Designing an antibody against an archaeal Cdc6 lid domain protein

The target is an archaeal protein containing a Cdc6 AAA+ ATPase-type lid domain, and the sequence here may be just one domain of it. The site is mostly helical, with charged side chains interspersed with hydrophobic ones.

Target sequence: MSILGLFQTNGIYLERFSKNQIFDILKFRAERGLRKNVITDKIIEEIAEIAFTVGDIRYGINLLWKSAKISESKELSYISSECIKEADGKIINSKIQEY

Starting antibody Fv: VH: EVQLQESGPSLVKPSQTLSLTCSVTGDPERADSLSWIRKFPGNKLEYMGYISFRGTTDYHPSLKSRISITRDTSKNQHYLQLSSVTTEDTATYYCANFPLVYWGEGTLVTVSA VL: DIVLTQSPATLSVTPGDSVSLSCRASQSVNVQLHWYQQKSHESPRLLIKYASQRMSGIPSRFSGSGSGTDFTLSINSVETEDFGMYFCQQSLGDPPTFGGGTKLEIK

Predicted complex (target, then binder):
Amino acid sequence: MSILGLFQTNGIYLERFSKNQIFDILKFRAERGLRKNVITDKIIEEIAEIAFTVGDIRYGINLLWKSAKISESKELSYISSECIKEADGKIINSKIQEY
Amino acid sequence: EVQLQESGPSLVKPSQTLSLTCSVTGDPERADSLSWIRKFPGNKLEYMGYISFRGTTDYHPSLKSRISITRDTSKNQHYLQLSSVTTEDTATYYCANFPLVYWGEGTLVTVSA
Amino acid sequence: DIVLTQSPATLSVTPGDSVSLSCRASQSVNVQLHWYQQKSHESPRLLIKYASQRMSGIPSRFSGSGSGTDFTLSINSVETEDFGMYFCQQSLGDPPTFGGGTKLEIK
């Protein structure tokens, strides 16, 4: 991918992409970064909703990876909605600690 | 910046199917994933189910055999169907977006012979 | 299902009083606990998300605290417009559930 393509993808347009576009980006990252069959489309949809609400795909990518780490630390074979919500809560708490 | 409005019959007979529509205006992408919630007499709220922006449904286990949530993206409308109703289904019905920020005004549905 | 128990069921207060509303969960919901206000003939209004994050446009007299199983909504110096029902709602467990509500009424 060219630097210009990546820049446009990660800039203003990335924050304004549709939920379906966010879903596709997250699914691509999950397929390349996670073991087979550990995440469902329903869970990716949940992350896309949150990323859309925040307006930042990078937040969604962070949720994906943190929730995977939470699932792994709990020795689960899958990423659940509870993993997503726990990951989201940890991101919120770390910002509070900085204050 | 998004508005939700429930519509449908206010009176339904026992054993019939309750059918409601949620119409979304303003910024419909903020409510293309949509939940149905009902409030019983006595102020008890119950989450009924959800349909995602991709069409994936998730229903409350106690309602799973009777509930259907669907949508028409070209009309920005979502639909609730609840079959085989009894008087215990009398409630005010709301649609709300994920993550339950924008709510419709609610519509009272009475189930009575 | 995760049960949310709100207490007291009713608070009768005079405007200017400060109050605390309790929500207790049957198991940990971490910070996935939200507070709604519902006035007569209105839809629910989200006040506080994630236990303590006030929504935009909500007066600073509203604050939330807690994590895990015990949560509090505080209203510092109640105003006449604050009377109505208050519900907590958890979003960690499936299905999401609501508390039974606390009615804030004028004495």

All structures are computed, and every change in binding is a model's estimate, not a measurement. Antibody residues carry H: or L: for the heavy or light chain, while target residues have no prefix. Numbering is sequential along each chain. Each variant is built on the template, the best design so far.

What does H:S33N, in CDR-H1, do?

Prediction: The variant ranks lower. Serine and asparagine both hydrogen-bond to E49, but nearby H:F53 loses its packing against E49, and H:R54 its salt bridge to D41. The larger side chain may disturb the neighboring loop.

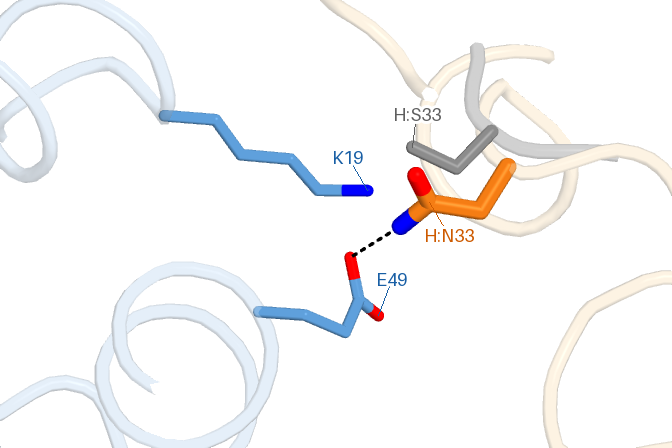
H:S33N, with the old side chain gray, the new one orange, and target K19 and E49 blue. These views use one predicted model apiece and draw its polar contacts as dashes; the text follows the consensus of the predictions, so the two can differ.

What happens when H:F53V trades a ring in CDR-H2 for a small branched side chain?

Prediction: This is expected to be a much weaker binder. The phenylalanine nestles among K19, N20, F23, E45, A48 and E49. Valine probably cannot fill that space, although the variant cannot be placed reliably enough to read its contacts.

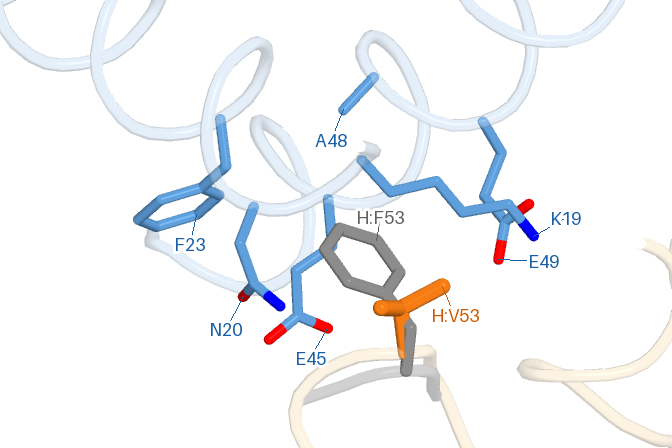
H:F53V laid onto the template's pose, beside K19, N20, F23, E45, A48 and E49.

Does adding a methyl group in CDR-L3, with L:S91T, matter?

Prediction: The ranking hardly moves, so serine stays. Both residues hydrogen-bond to K85 through the backbone, which needs no particular side chain.

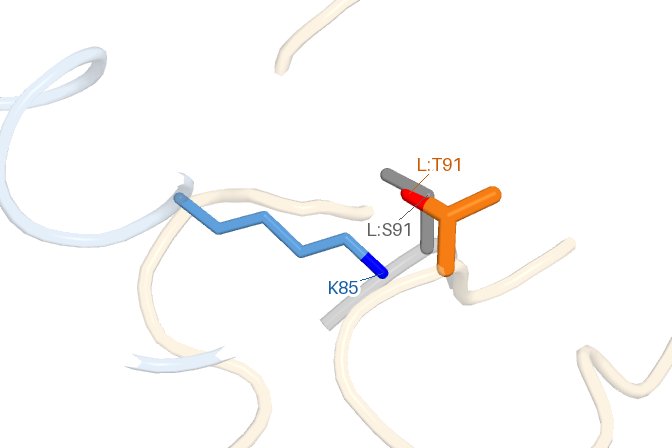
L:S91T beside target K85.

What about shortening its neighbor with L:L92A?

Prediction: The variant is about level with the template and is set aside. Leucine rests against E82 and K85, whereas alanine only grazes K85. New contacts may compensate: L:V31 meets I92, L:Q32 hydrogen-bonds to D88, and L:D94 pairs with K85.

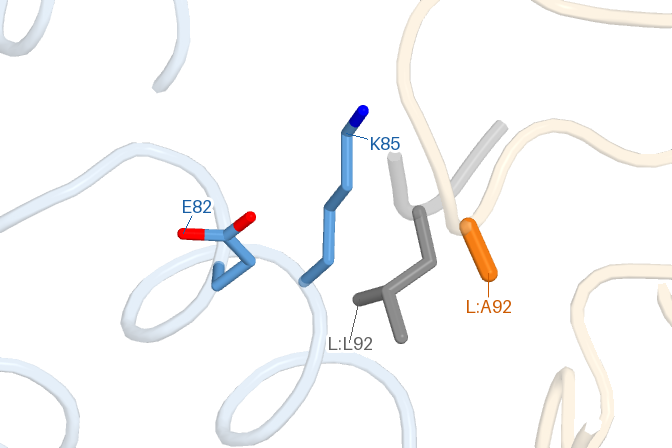
L:L92A beside target E82 and K85.

And an aromatic ring there, with L:L92F?

Prediction: The substitution is predicted to boost binding and enters the template. Phenylalanine keeps the packing on K85, though not on E82 in this model, and adds a backbone hydrogen bond to K85. Elsewhere L:V31 reaches I92, H:D32 no longer sits close to the like-charged E49, and H:E29 loses a backbone hydrogen bond to K19. The broad ring may sit better along the hydrocarbon stem of K85.

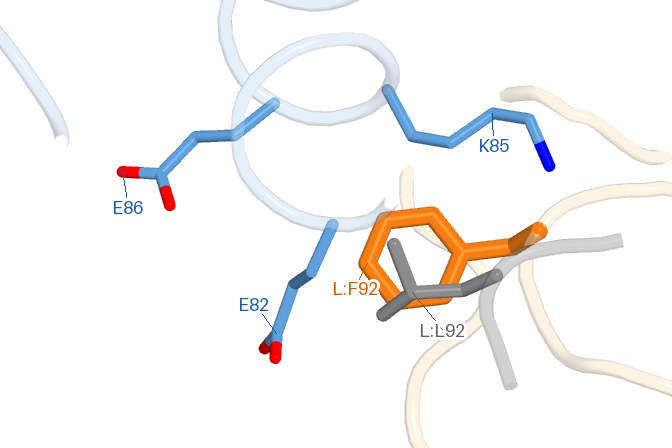
L:L92F with target E82, K85 and E86.

How does H:E29Y, in CDR-H1, fare?

Prediction: It ranks about the same, and glutamate remains. Glutamate lies against S18 and F52 and hydrogen-bonds to the K19 backbone, while tyrosine merely brushes K19 and F52. The contacts do not explain why this costs so little.

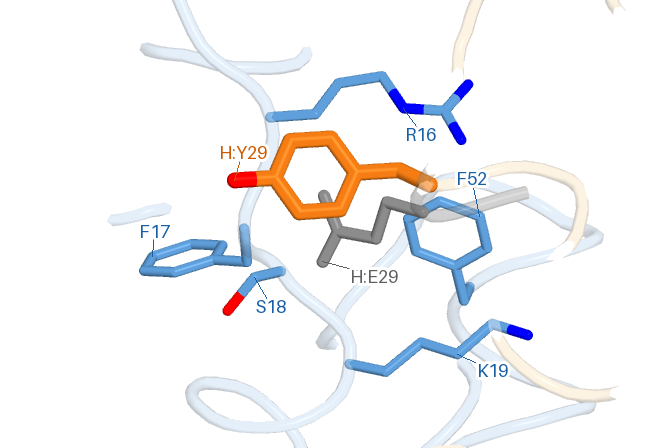
H:E29Y with target R16, F17, S18, K19 and F52.

What follows from removing a charge in the same loop with H:D32S?

Prediction: The calculation favors this variant, which becomes the template. The aspartate forms a salt bridge with K19 in the starting design but is by now only in marginal contact. Serine hydrogen-bonds to K19, and a small neutral group may be easier to accommodate near the acidic E49.

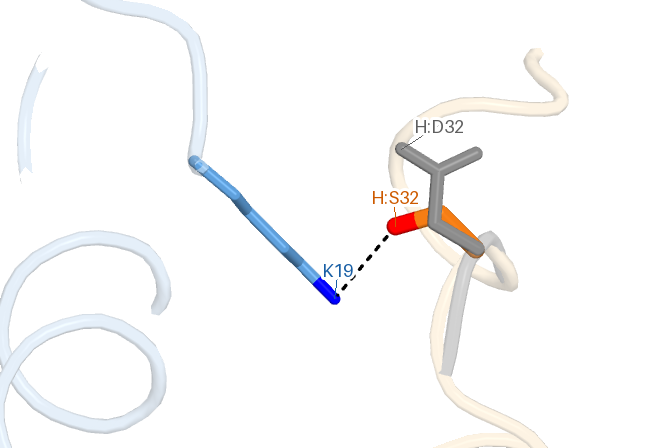
H:D32S beside target K19.

What does H:R54M change in CDR-H2?

Prediction: It is predicted to diminish binding. Methionine preserves arginine's packing against F23 and E45 but cannot form its salt bridges to D41 and E45. That suggests the positive charge itself contributes.

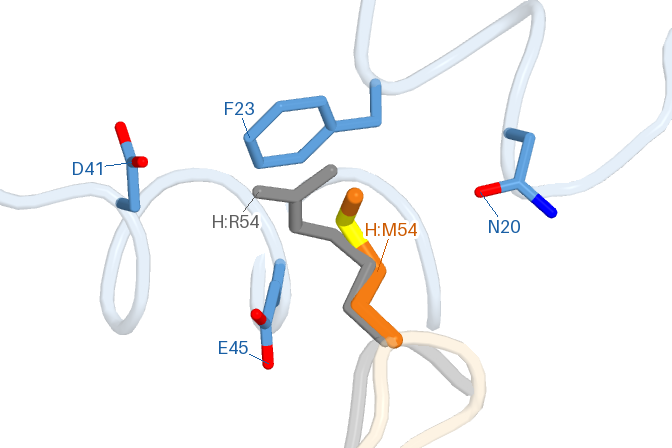
H:R54M with target N20, F23, D41 and E45.

What if L:D94N neutralizes an acid in CDR-L3?

Prediction: Little change in binding is expected, and the template stands. The salt bridge to K85 gives way to a faint contact with S81, and L:F92 loses its backbone hydrogen bond to K85. Neither bond appears essential.

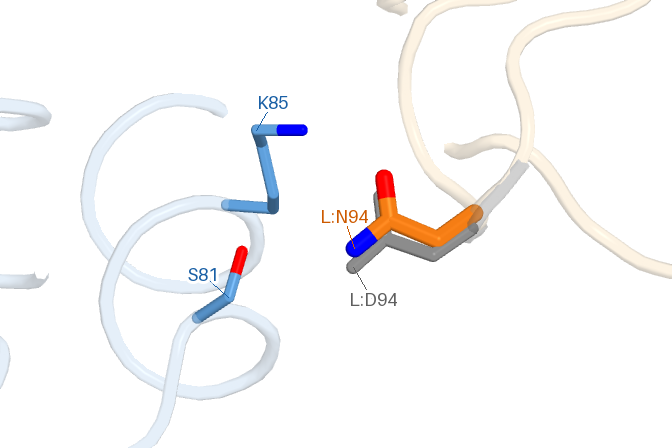
L:D94N beside target S81 and K85.

What comes of L:V31G, in CDR-L1?

Prediction: The variant scores below the template. Valine leans on I92, while glycine has no lasting contact with the target. L:Y50 also leaves I92, and the L:D94 salt bridge to K85 breaks. Since that bridge seems dispensable, uncovering the hydrophobic I92 or loosening the loop is the likelier cause.

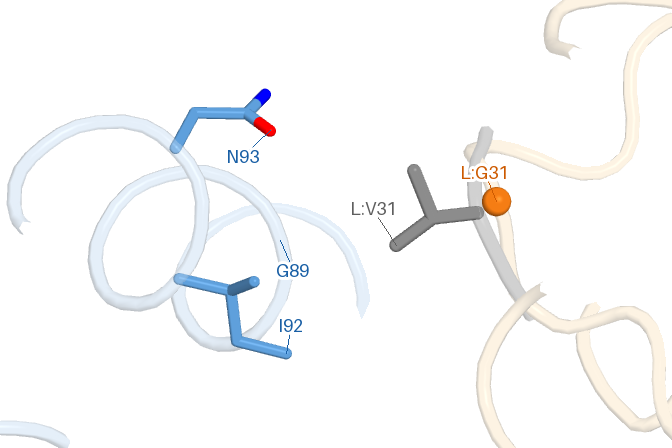
L:V31G with target G89, I92 and N93.

How does the interface respond to H:F98R, in CDR-H3?

Prediction: The variant is expected to be a stronger binder and is the new template. Both side chains pack against E49. Arginine forms no salt bridge in the model, but its charge may suit the acidic stretch of E45, E46 and E49. Other shifts could contribute: H:D27 gains a salt bridge to R16 and H:E29 settles against K19, while L:D94 loses its bridge to K85.

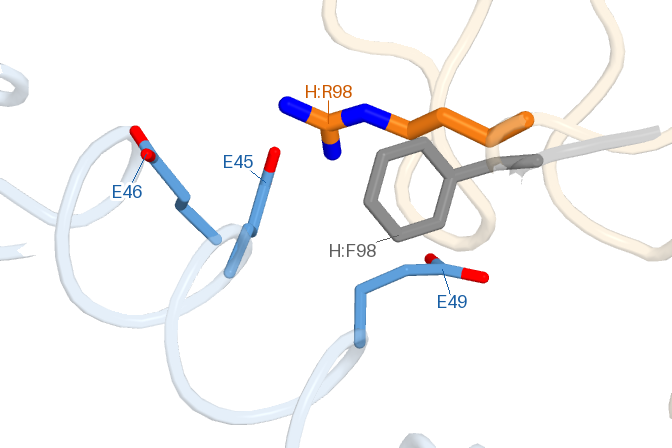
H:F98R with target E45, E46 and E49.

What about proline in CDR-H2, with H:R54P?

Prediction: It is strongly disfavored by the calculation. Proline still touches E45, but the packing on F23 and the salt bridges to D41 and E45 disappear. H:T56 and H:D58 also stop packing against K42, as does H:E29 against K19. The damage exceeds that from methionine, perhaps because proline also distorts the loop's backbone.

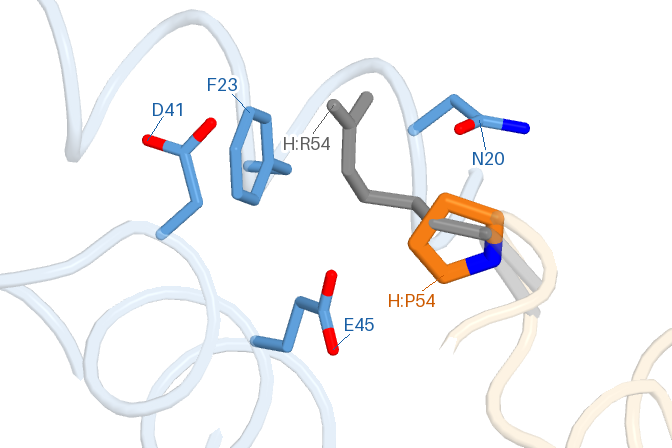
H:R54P with target N20, F23, D41 and E45.

Does L:Y50L, in CDR-L2, make a difference?

Prediction: The variant roughly ties with the template, so tyrosine is kept. Leucine covers I92 as tyrosine does, suggesting that a ring is optional. Among other shifts, L:V31 loses touch with I92, but unlike in the glycine variant, I92 still has a partner.

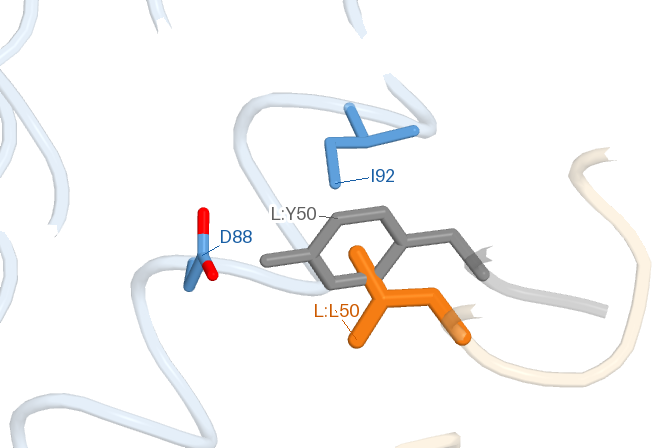
L:Y50L beside target D88 and I92.

What is the effect of L:N30S, in CDR-L1?

Prediction: Computed binding is much the same, and asparagine stays. It only skims K85, E86, G89 and N93, and serine skims just G89, so there is probably little to lose. The L:F92 backbone hydrogen bond to K85 again vanishes without evident cost.

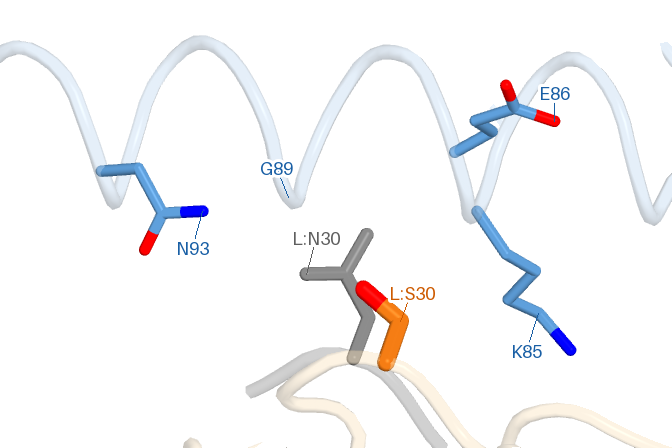
L:N30S with target K85, E86, G89 and N93.

What happens when L:S91Y adds bulk to CDR-L3?

Prediction: The calculation has no clear preference, and the template is unchanged. Tyrosine trades serine's backbone hydrogen bond to K85 for a glancing contact. Together with the threonine variant, this points to a tolerant position.

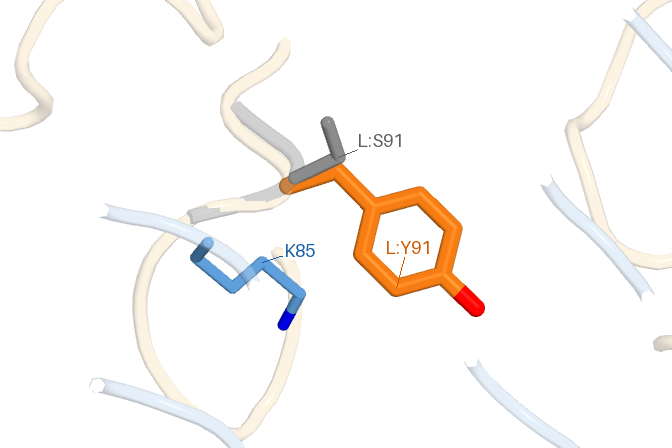
L:S91Y beside target K85.

How does H:R30L, in CDR-H1, compare?

Prediction: It ranks alongside the template and is not adopted. Leucine keeps arginine's packing against F52 and removes a positive charge near R16. Any repulsion between the arginines therefore seems minor.

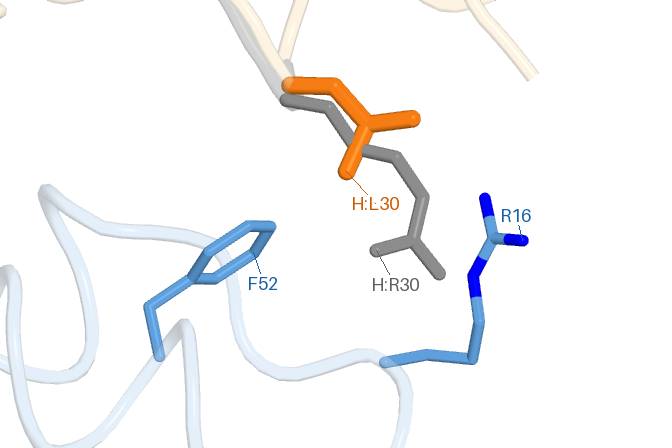
H:R30L beside target R16 and F52.

What does isoleucine do in CDR-H2, with H:F53I?

Prediction: The variant scores far below the template. Phenylalanine fits against K19, N20, F23, E45 and A48, while isoleucine, like valine, yields no trustworthy arrangement of the complex. Hydrophobicity alone appears insufficient, and the ring's size or flat shape probably matters.

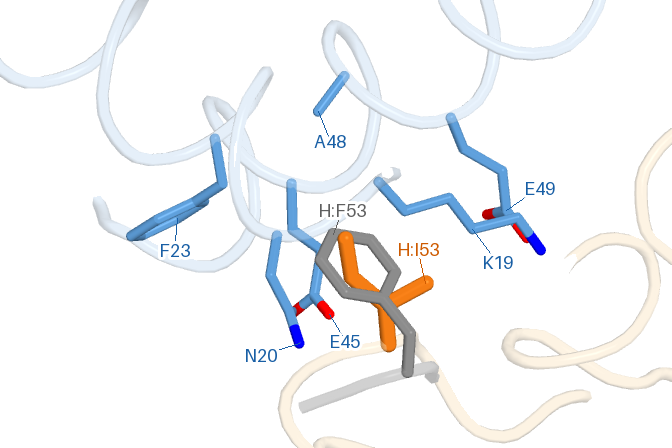
H:F53I laid onto the template's pose, beside K19, N20, F23, E45, A48 and E49.

The best design combines L:L92F, H:D32S and H:F98R. It ranks far higher than the starting antibody, and its interface is predicted with confidence.

Final sequence: VH: EVQLQESGPSLVKPSQTLSLTCSVTGDPERASSLSWIRKFPGNKLEYMGYISFRGTTDYHPSLKSRISITRDTSKNQHYLQLSSVTTEDTATYYCANRPLVYWGEGTLVTVSA VL: DIVLTQSPATLSVTPGDSVSLSCRASQSVNVQLHWYQQKSHESPRLLIKYASQRMSGIPSRFSGSGSGTDFTLSINSVETEDFGMYFCQQSFGDPPTFGGGTKLEIK

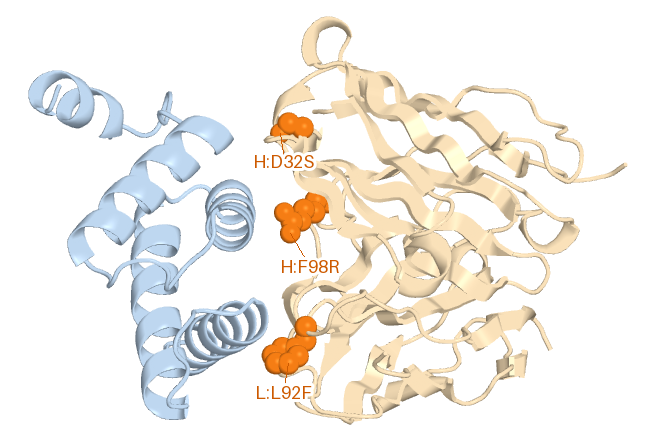
The final complex, with the target pale blue, the antibody pale orange and the substituted side chains as orange spheres.

Against this target, the predictions favor a binder anchored by CDR-H2. H:F53 supplies an aromatic ring for the surface around F23 and A48, and H:R54 a long, positive side chain for D41 and E45. Around them, H:S52 and H:T56 hydrogen-bond to E45, and H:D58 pairs with K42. Near K19 and E49, the preference is for small neutral hydroxyls at H:S32 and H:S33, with H:R98 facing the acidic stretch. On the light chain, the calculation favors the ring of L:F92 against K85, and hydrophobic cover for I92 from L:V31 and L:Y50.

The substitutions to avoid, by these predictions, are smaller branched residues at H:F53, loss of charge or especially proline at H:R54, asparagine at H:S33 and glycine at L:V31. H:E29, H:R30, L:N30, L:Y50, L:S91 and L:D94 tolerate the replacements tried, so a contact seen in a model is not always one that predicted binding depends on.